# Mutations in a minibinder against a CENP-V/GFA domain-containing protein

The target was a CENP-V/GFA domain-containing protein from Alphaproteobacteria.

Target sequence: MKITGQCHCGHVTYEAEIDPERITICHCTDCQRLTGSPYRVTVRASPGGIRLTGNAPKVYLKTGTSGKKRLQYFCPECGSPLFTSGEDTENAPWGIRWGSIDQRREFAPKRQIWCRSAAPWAAKAFEGLPGNDTND

Starting binder sequence: GRVERLIEGLTPEERAQVRRLKEHFFTEAELMAMEDLGLSEEEFVEDVMIFIDEGESRFREKVDPEAARAALRALYRAYLASR

All structures and outcomes described here were computed predictions, and none was measured in a laboratory.

Round 1. The binder variant H24N/A29D was dropped, with weaker predicted binding than the starting design. A29, in helix 3, had rested against target G131 and D133, whereas the aspartate kept no consistent contact. Position 24, in helix 2, only grazed target W114 and R116 with either side chain. These small differences did not clearly explain the result.

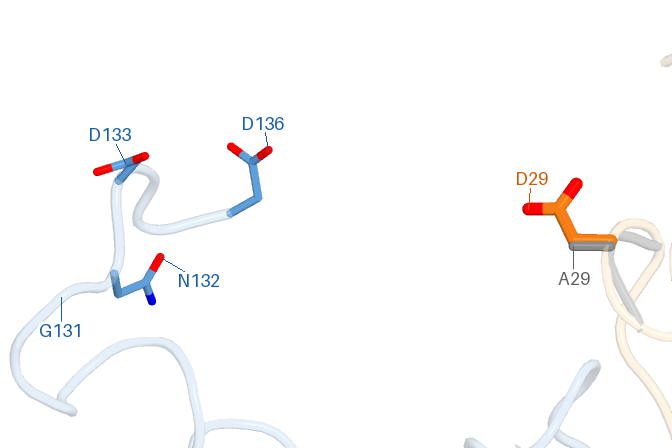
Binder mutation A29D near target G131, N132 and D133, with the old side chain gray, the new one orange and target residues blue. Dashes in these pictures mark polar contacts in a single prediction; the discussion ignores those that don't recur across predictions.

Round 2. The F51Y/E54L variant was compared with the running best, still the starting design, and its predicted binding was far worse. Both positions lay in helix 4. F51 had packed against target T24 and I113, while E54 had formed salt bridges with target R40 and R70. The variant could not be placed reliably on the target. Leucine cannot pair with arginine as glutamate does, a plausible cost, but the effects of the two mutations were not separated.

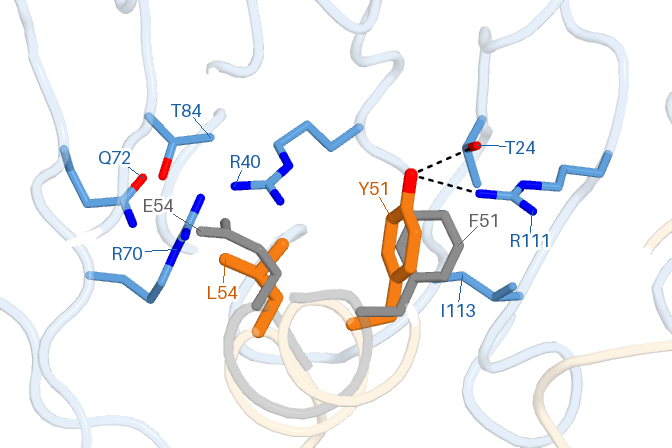
E54L and F51Y with target T24, R40, R70, T84 and I113.

Round 3. The F25Y/F59V variant was predicted to bind better and became the running best. In helix 2, Y25 preserved the ring's packing against target T65 and W114 and added a hydrogen bond to T65. At loop position 59, the smaller valine still reached target W114. The binder's contacts with target T65 also shifted from I52 to its own K62 and V63. Tyrosine may have suited this site because it offered both an aromatic face and a partner for the threonine hydroxyl, although the gain belonged to the pair of mutations.

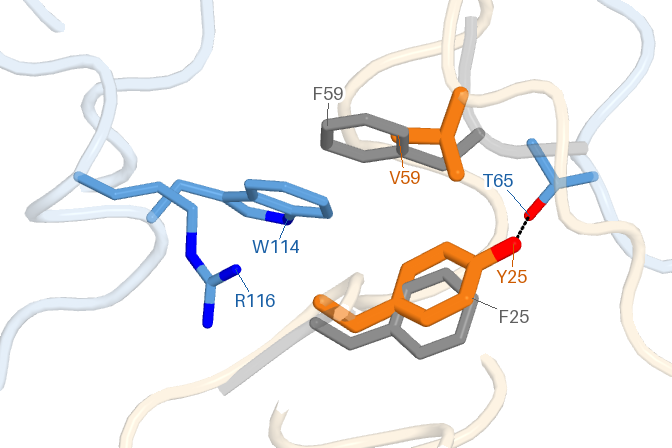
F25Y and F59V with target T65, W114 and R116.

Round 4. The E54V/E56Y variant was discarded, as it was expected to bind far worse. E54 had paired with target R40 and R70. E56, in the following loop, had lain against target C28, T29 and W114 and hydrogen bonded to T29 and S117. No dependable complex emerged for the variant. Removing both carboxylates probably dismantled polar interactions that valine and a bulky aromatic ring could not reproduce.

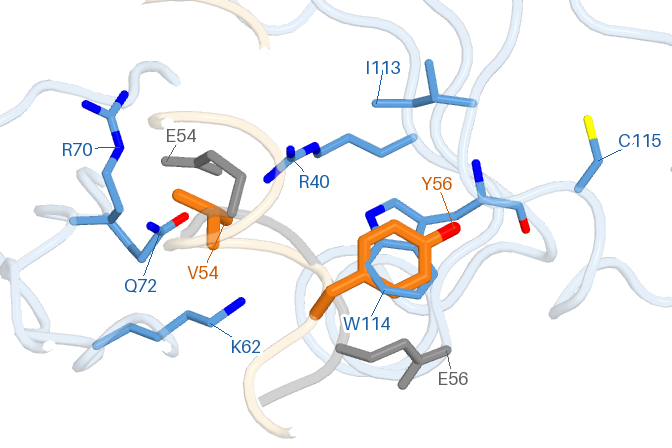
E54V and E56Y, laid onto the earlier design's pose, with target R40, K62, R70 and W114.

Round 5. Against the running best, the computed binding of K22R/L37F was much weaker. K22, in helix 2, had bonded through its backbone to target R116, and L37, in helix 3, had packed against target R111. The variant had no well-defined position on the target. Since arginine retains lysine's charge and backbone, the rigid ring at position 37 was a possible cause, but there were no new contacts to confirm this.

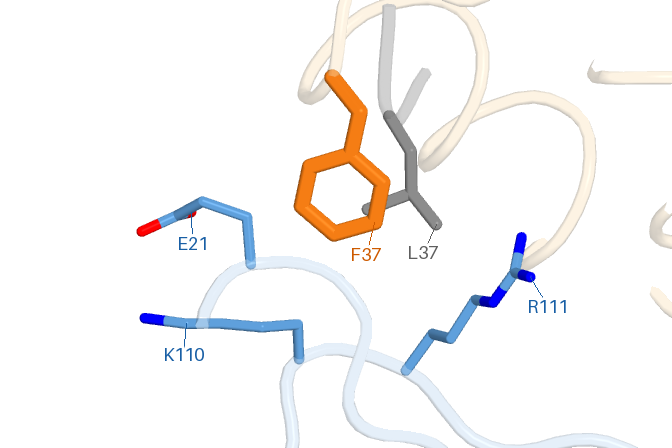
L37F with target E21, K110 and R111.

Round 6. The A29D/I50Y variant bound better in the prediction and was carried forward. In helix 4, I50 had contacted target R44 and R70. Y50 retained both, extended to target P93 and G95, and hydrogen bonded to target T42 and T84. A tyrosine ring can lie along arginine side chains while its hydroxyl reaches polar groups. D29 again gave up the contacts with target G131 and D133, so I50Y seemed the likelier contributor, though it was not tested alone.

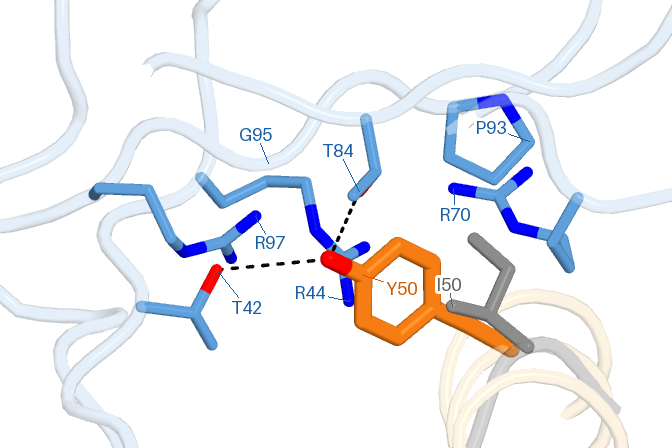
I50Y with target T42, R44, R70, T84, P93 and G95.

Round 7. The E23I/E30P variant was dropped for a large loss in predicted binding. E23, in helix 2, had made a backbone hydrogen bond to target R116. E30, in helix 3, had packed against target I113 and C115 and bonded to the backbone of W114 and C115. The variant yielded no reliable binding arrangement. Proline lacks the carboxylate for those bonds and tends to distort helices, and either effect could have contributed.

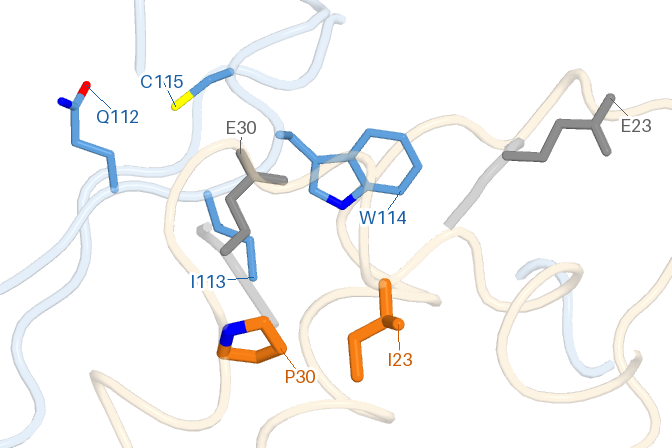
E23I and E30P, laid onto the earlier design's pose, with target I113, W114 and C115.

Round 8. The R5A/L37M/F51Y variant was assessed against the running best, and its modelled binding was far worse. Position 5, in helix 1, made no lasting target contact in either form. M37 kept target R111 and added R22. Y51 gained a hydrogen bond to target T24 but lost the packing that F51 had made against target T42. Elsewhere, binder Y25 and E54 lost their hydrogen bonds to target T65 and T84, respectively, and binder M34 no longer contacted target I113.

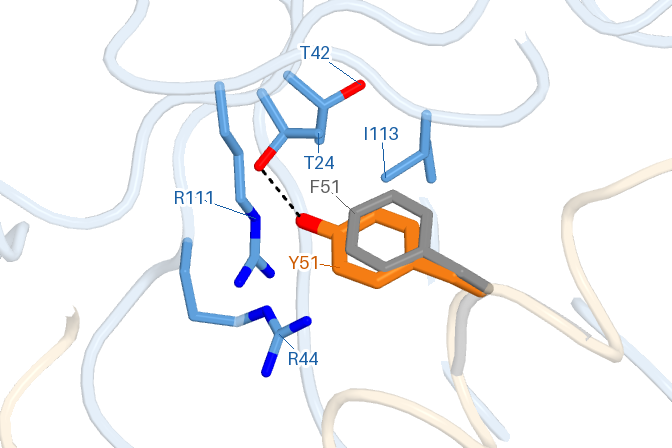
F51Y with target T24, T42, R44, R111 and I113.

Round 9. The L37M/F51Y variant was also predicted to bind far worse, so the previous loss had not required R5A. M37 again reached target R22 as well as R111, and Y51 again exchanged packing against target T42 for a hydrogen bond to T24. Binder Y25 once more lost its bond to target T65, and binder M34 its contact with target I113. The new hydrogen bond apparently did not compensate.

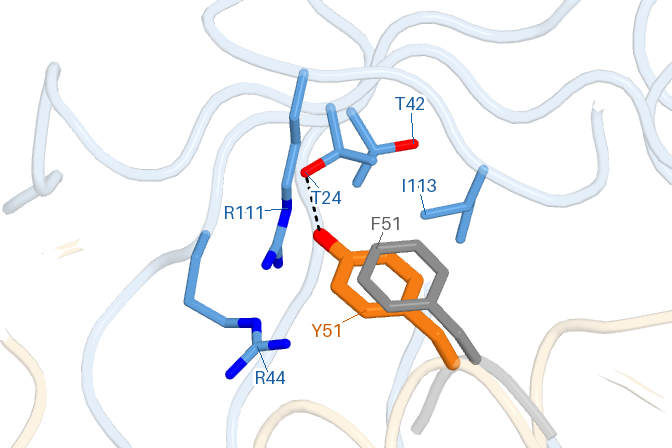
F51Y among target T24, T42 and I113.

Round 10. The H24N/M34F/L37M variant was kept as the running best, with stronger predicted binding. In helix 3, F34 covered target R111 as well as I113, which M34 had already contacted, and M37 extended from target R111 to R22. N24, like the histidine, only brushed target W114 and R116. Broader packing along the arginine side chains may have helped, but no single mutation could be credited. The presence of L37M in an improved design pointed to F51Y as the likelier liability in rounds 8 and 9.

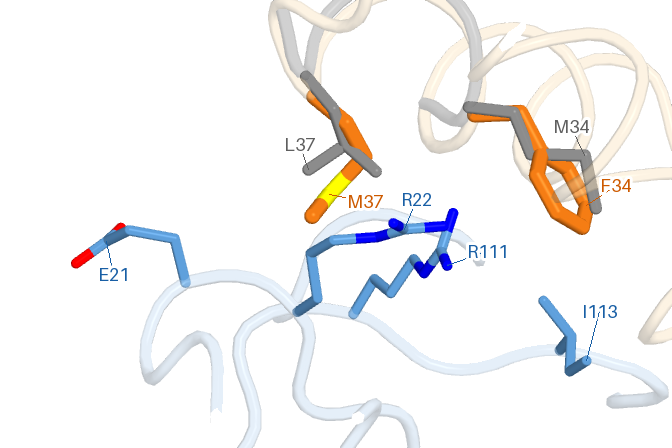
M34F and L37M with target E21, R22, R111 and I113.

Round 11. Compared with the new running best, M37F/S57D had far weaker computed binding. F37 retained target R22 and R111 and added K110. In the loop after helix 4, D57 formed a salt bridge with target K62, but it replaced the serine's side-chain hydrogen bond to target D30 with a close approach of two negative charges. That repulsion may have outweighed the salt bridge. Phenylalanine at position 37, shared with round 5, could also have been responsible.

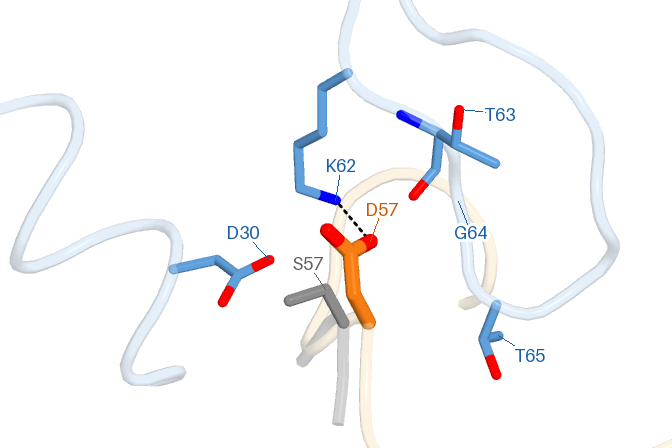
S57D with target D30, K62 and T65.

Round 12. The L39Y/I52L/E56D variant was expected to bind much more weakly. At loop position 39, tyrosine added a hydrogen bond to the existing contact with target R22. In helix 4, L52 packed against target T65 and bonded to it through the backbone, where I52 had hardly made contact. D56 kept the glutamate's partners and added a bond to the backbone of target D30. These local gains did not explain the outcome. The cost may have lain elsewhere, since binder Y25 lost its bond to target T65, and binder Y50 and V63 lost packing against target T42 and S66, respectively.

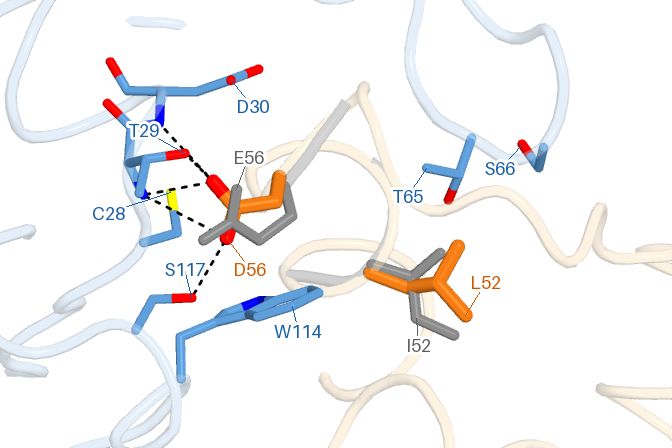
I52L and E56D with target T29, D30, T65, W114 and S117.

Round 13. The E46R/F51N variant was rejected, its predicted binding being far worse. E46, in helix 4, had formed salt bridges with target R22 and R44, and F51 had sat against target T24, T42 and I113. The variant's placement on the target was uncertain. Arginine would have brought a positive charge to an already positive patch, while asparagine would have removed a large nonpolar surface, so both were plausible causes.

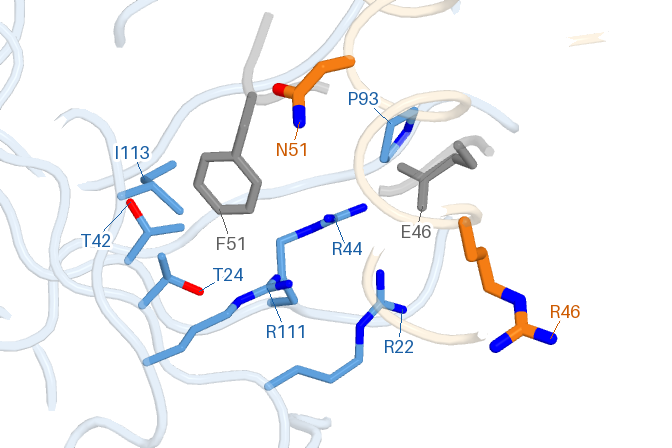
E46R and F51N, laid onto the earlier design's pose, with target R22, T24, T42, R44 and I113.

Round 14. The F51Y/R69A variant was set against the running best, and its modelled binding was far poorer. Position 69, in helix 5, had no persistent target contact before or after. Y51 again bonded to target T24 and lost T42, and the neighbouring binder Y50 also lost its packing against that residue. The recurring pattern suggested that the extra hydroxyl changed how the ring sat in a closely fitting site.

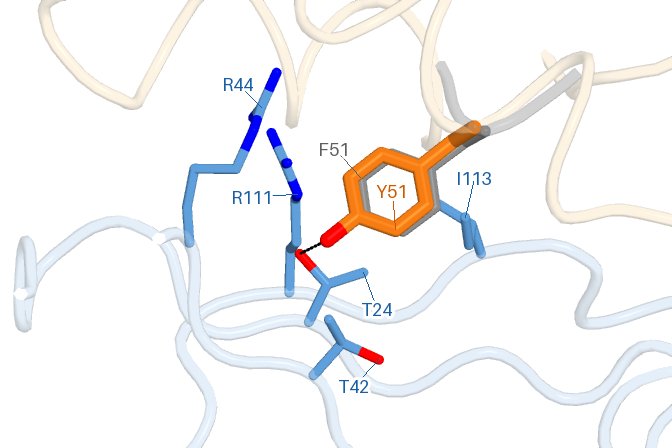
F51Y beside target T24, T42, R44 and I113.

Round 15. The F51Y/A70P variant bound far worse in the prediction. Neither alanine nor proline at position 70 engaged the target consistently, although proline could have disturbed helix 5. Y51 bonded to target T24 as before, while both it and Y50 lost packing against target T42. Similar losses alongside different accompanying mutations strengthened the inference that this site preferred phenylalanine.

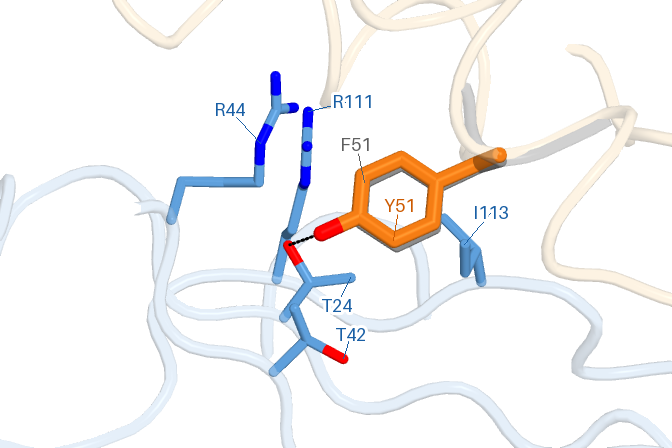
F51Y with target T24, T42, R111 and I113.

Round 16. The E46K/I52L variant was dropped, with much weaker expected binding. K46 lost the glutamate's salt bridges to target R22 and R44 and only skimmed target P93. L52 gained a backbone hydrogen bond to target T65, while binder Y25 and E54 lost their bonds to target T65 and T84. As in round 13, charge reversal offered a reasonable explanation, but I52L had also appeared in round 12 and could not be excluded.

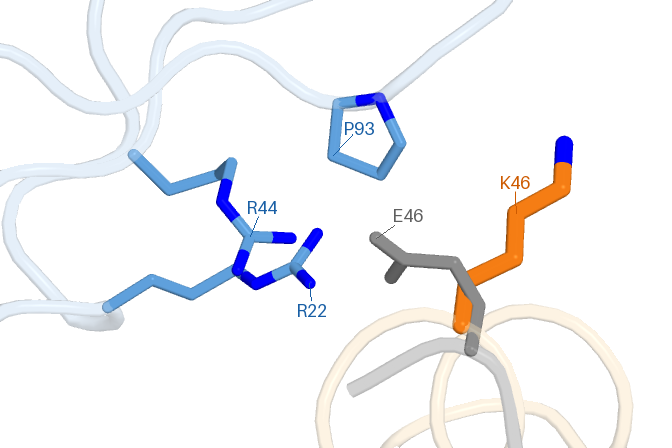
E46K with target R22, R44 and P93.

Round 17. Relative to the running best, the computed binding of E54D/E56D was far worse. D54 preserved the salt bridges to target R40 and R70 and added a hydrogen bond to target Q72. D56 still bonded to target T29 and S117 and also reached the backbone of D30. However, binder D53 lost its backbone bond to target K62 and its packing against G64, and binder Y25 lost its bond to target T65. The shorter side chains may have reached their partners only by displacing the surrounding binder backbone.

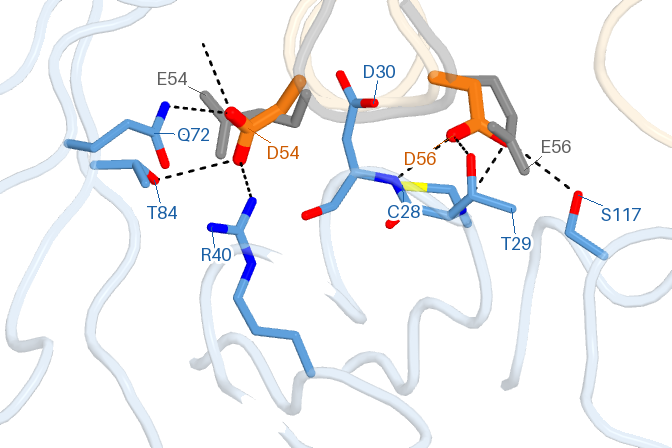
E54D and E56D with target T29, D30, R40, Q72, T84 and S117.

The best design overall was that of round 10, which was predicted to bind far better than the starting design and had a confidently modelled interface. It carried F25Y and F59V from round 3, A29D and I50Y from round 6, and H24N, M34F and L37M from round 10. H24N and A29D had fared worse together in round 1, so their retention did not show that either was useful.

Final binder sequence: GRVERLIEGLTPEERAQVRRLKENYFTEDELMAFEDMGLSEEEFVEDVMYFIDEGESRVREKVDPEAARAALRALYRAYLASR

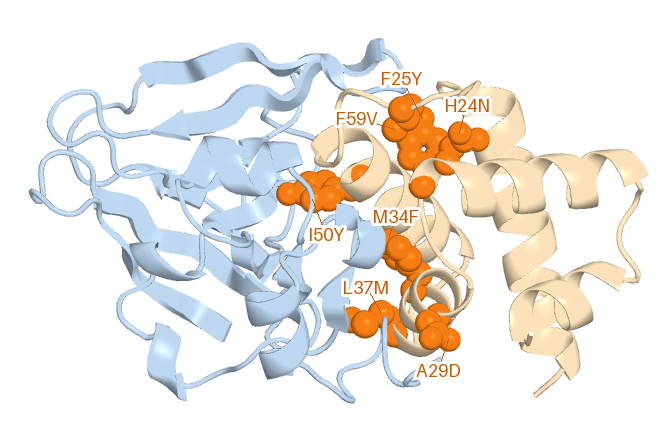
The whole final complex, with the target pale blue, the binder pale orange and side chains that differ from the start as orange spheres.

The predictions favored an acidic helix 4 facing the target's arginines, with binder E46 and D47 paired to target R22 and R44, and binder E54 to target R40 and R70. Hydrogen bonds extended this interface from binder E30 to the backbone of target W114 and C115, from binder D53 to target T65 and S66, from binder E56 to target T29 and S117, and from the neutral binder S57 to target D30. Length appeared to matter as well as charge, since glutamates at positions 54 and 56 were preferred to a pair of aspartates.

For packing, the favored designs had tyrosine at binder positions 25 and 50, within reach of target threonines, but phenylalanine at position 51, against target T24, T42 and I113. Binder F34 and the flexible M37 covered the surface around target R111. With the caveat that every mutation was tested in combination, the predictions argued against a positive charge at binder position 46, tyrosine or asparagine at 51, removal or shortening of the acids at 54 and 56, proline at 30, phenylalanine at 37, leucine at 52 and aspartate at 57.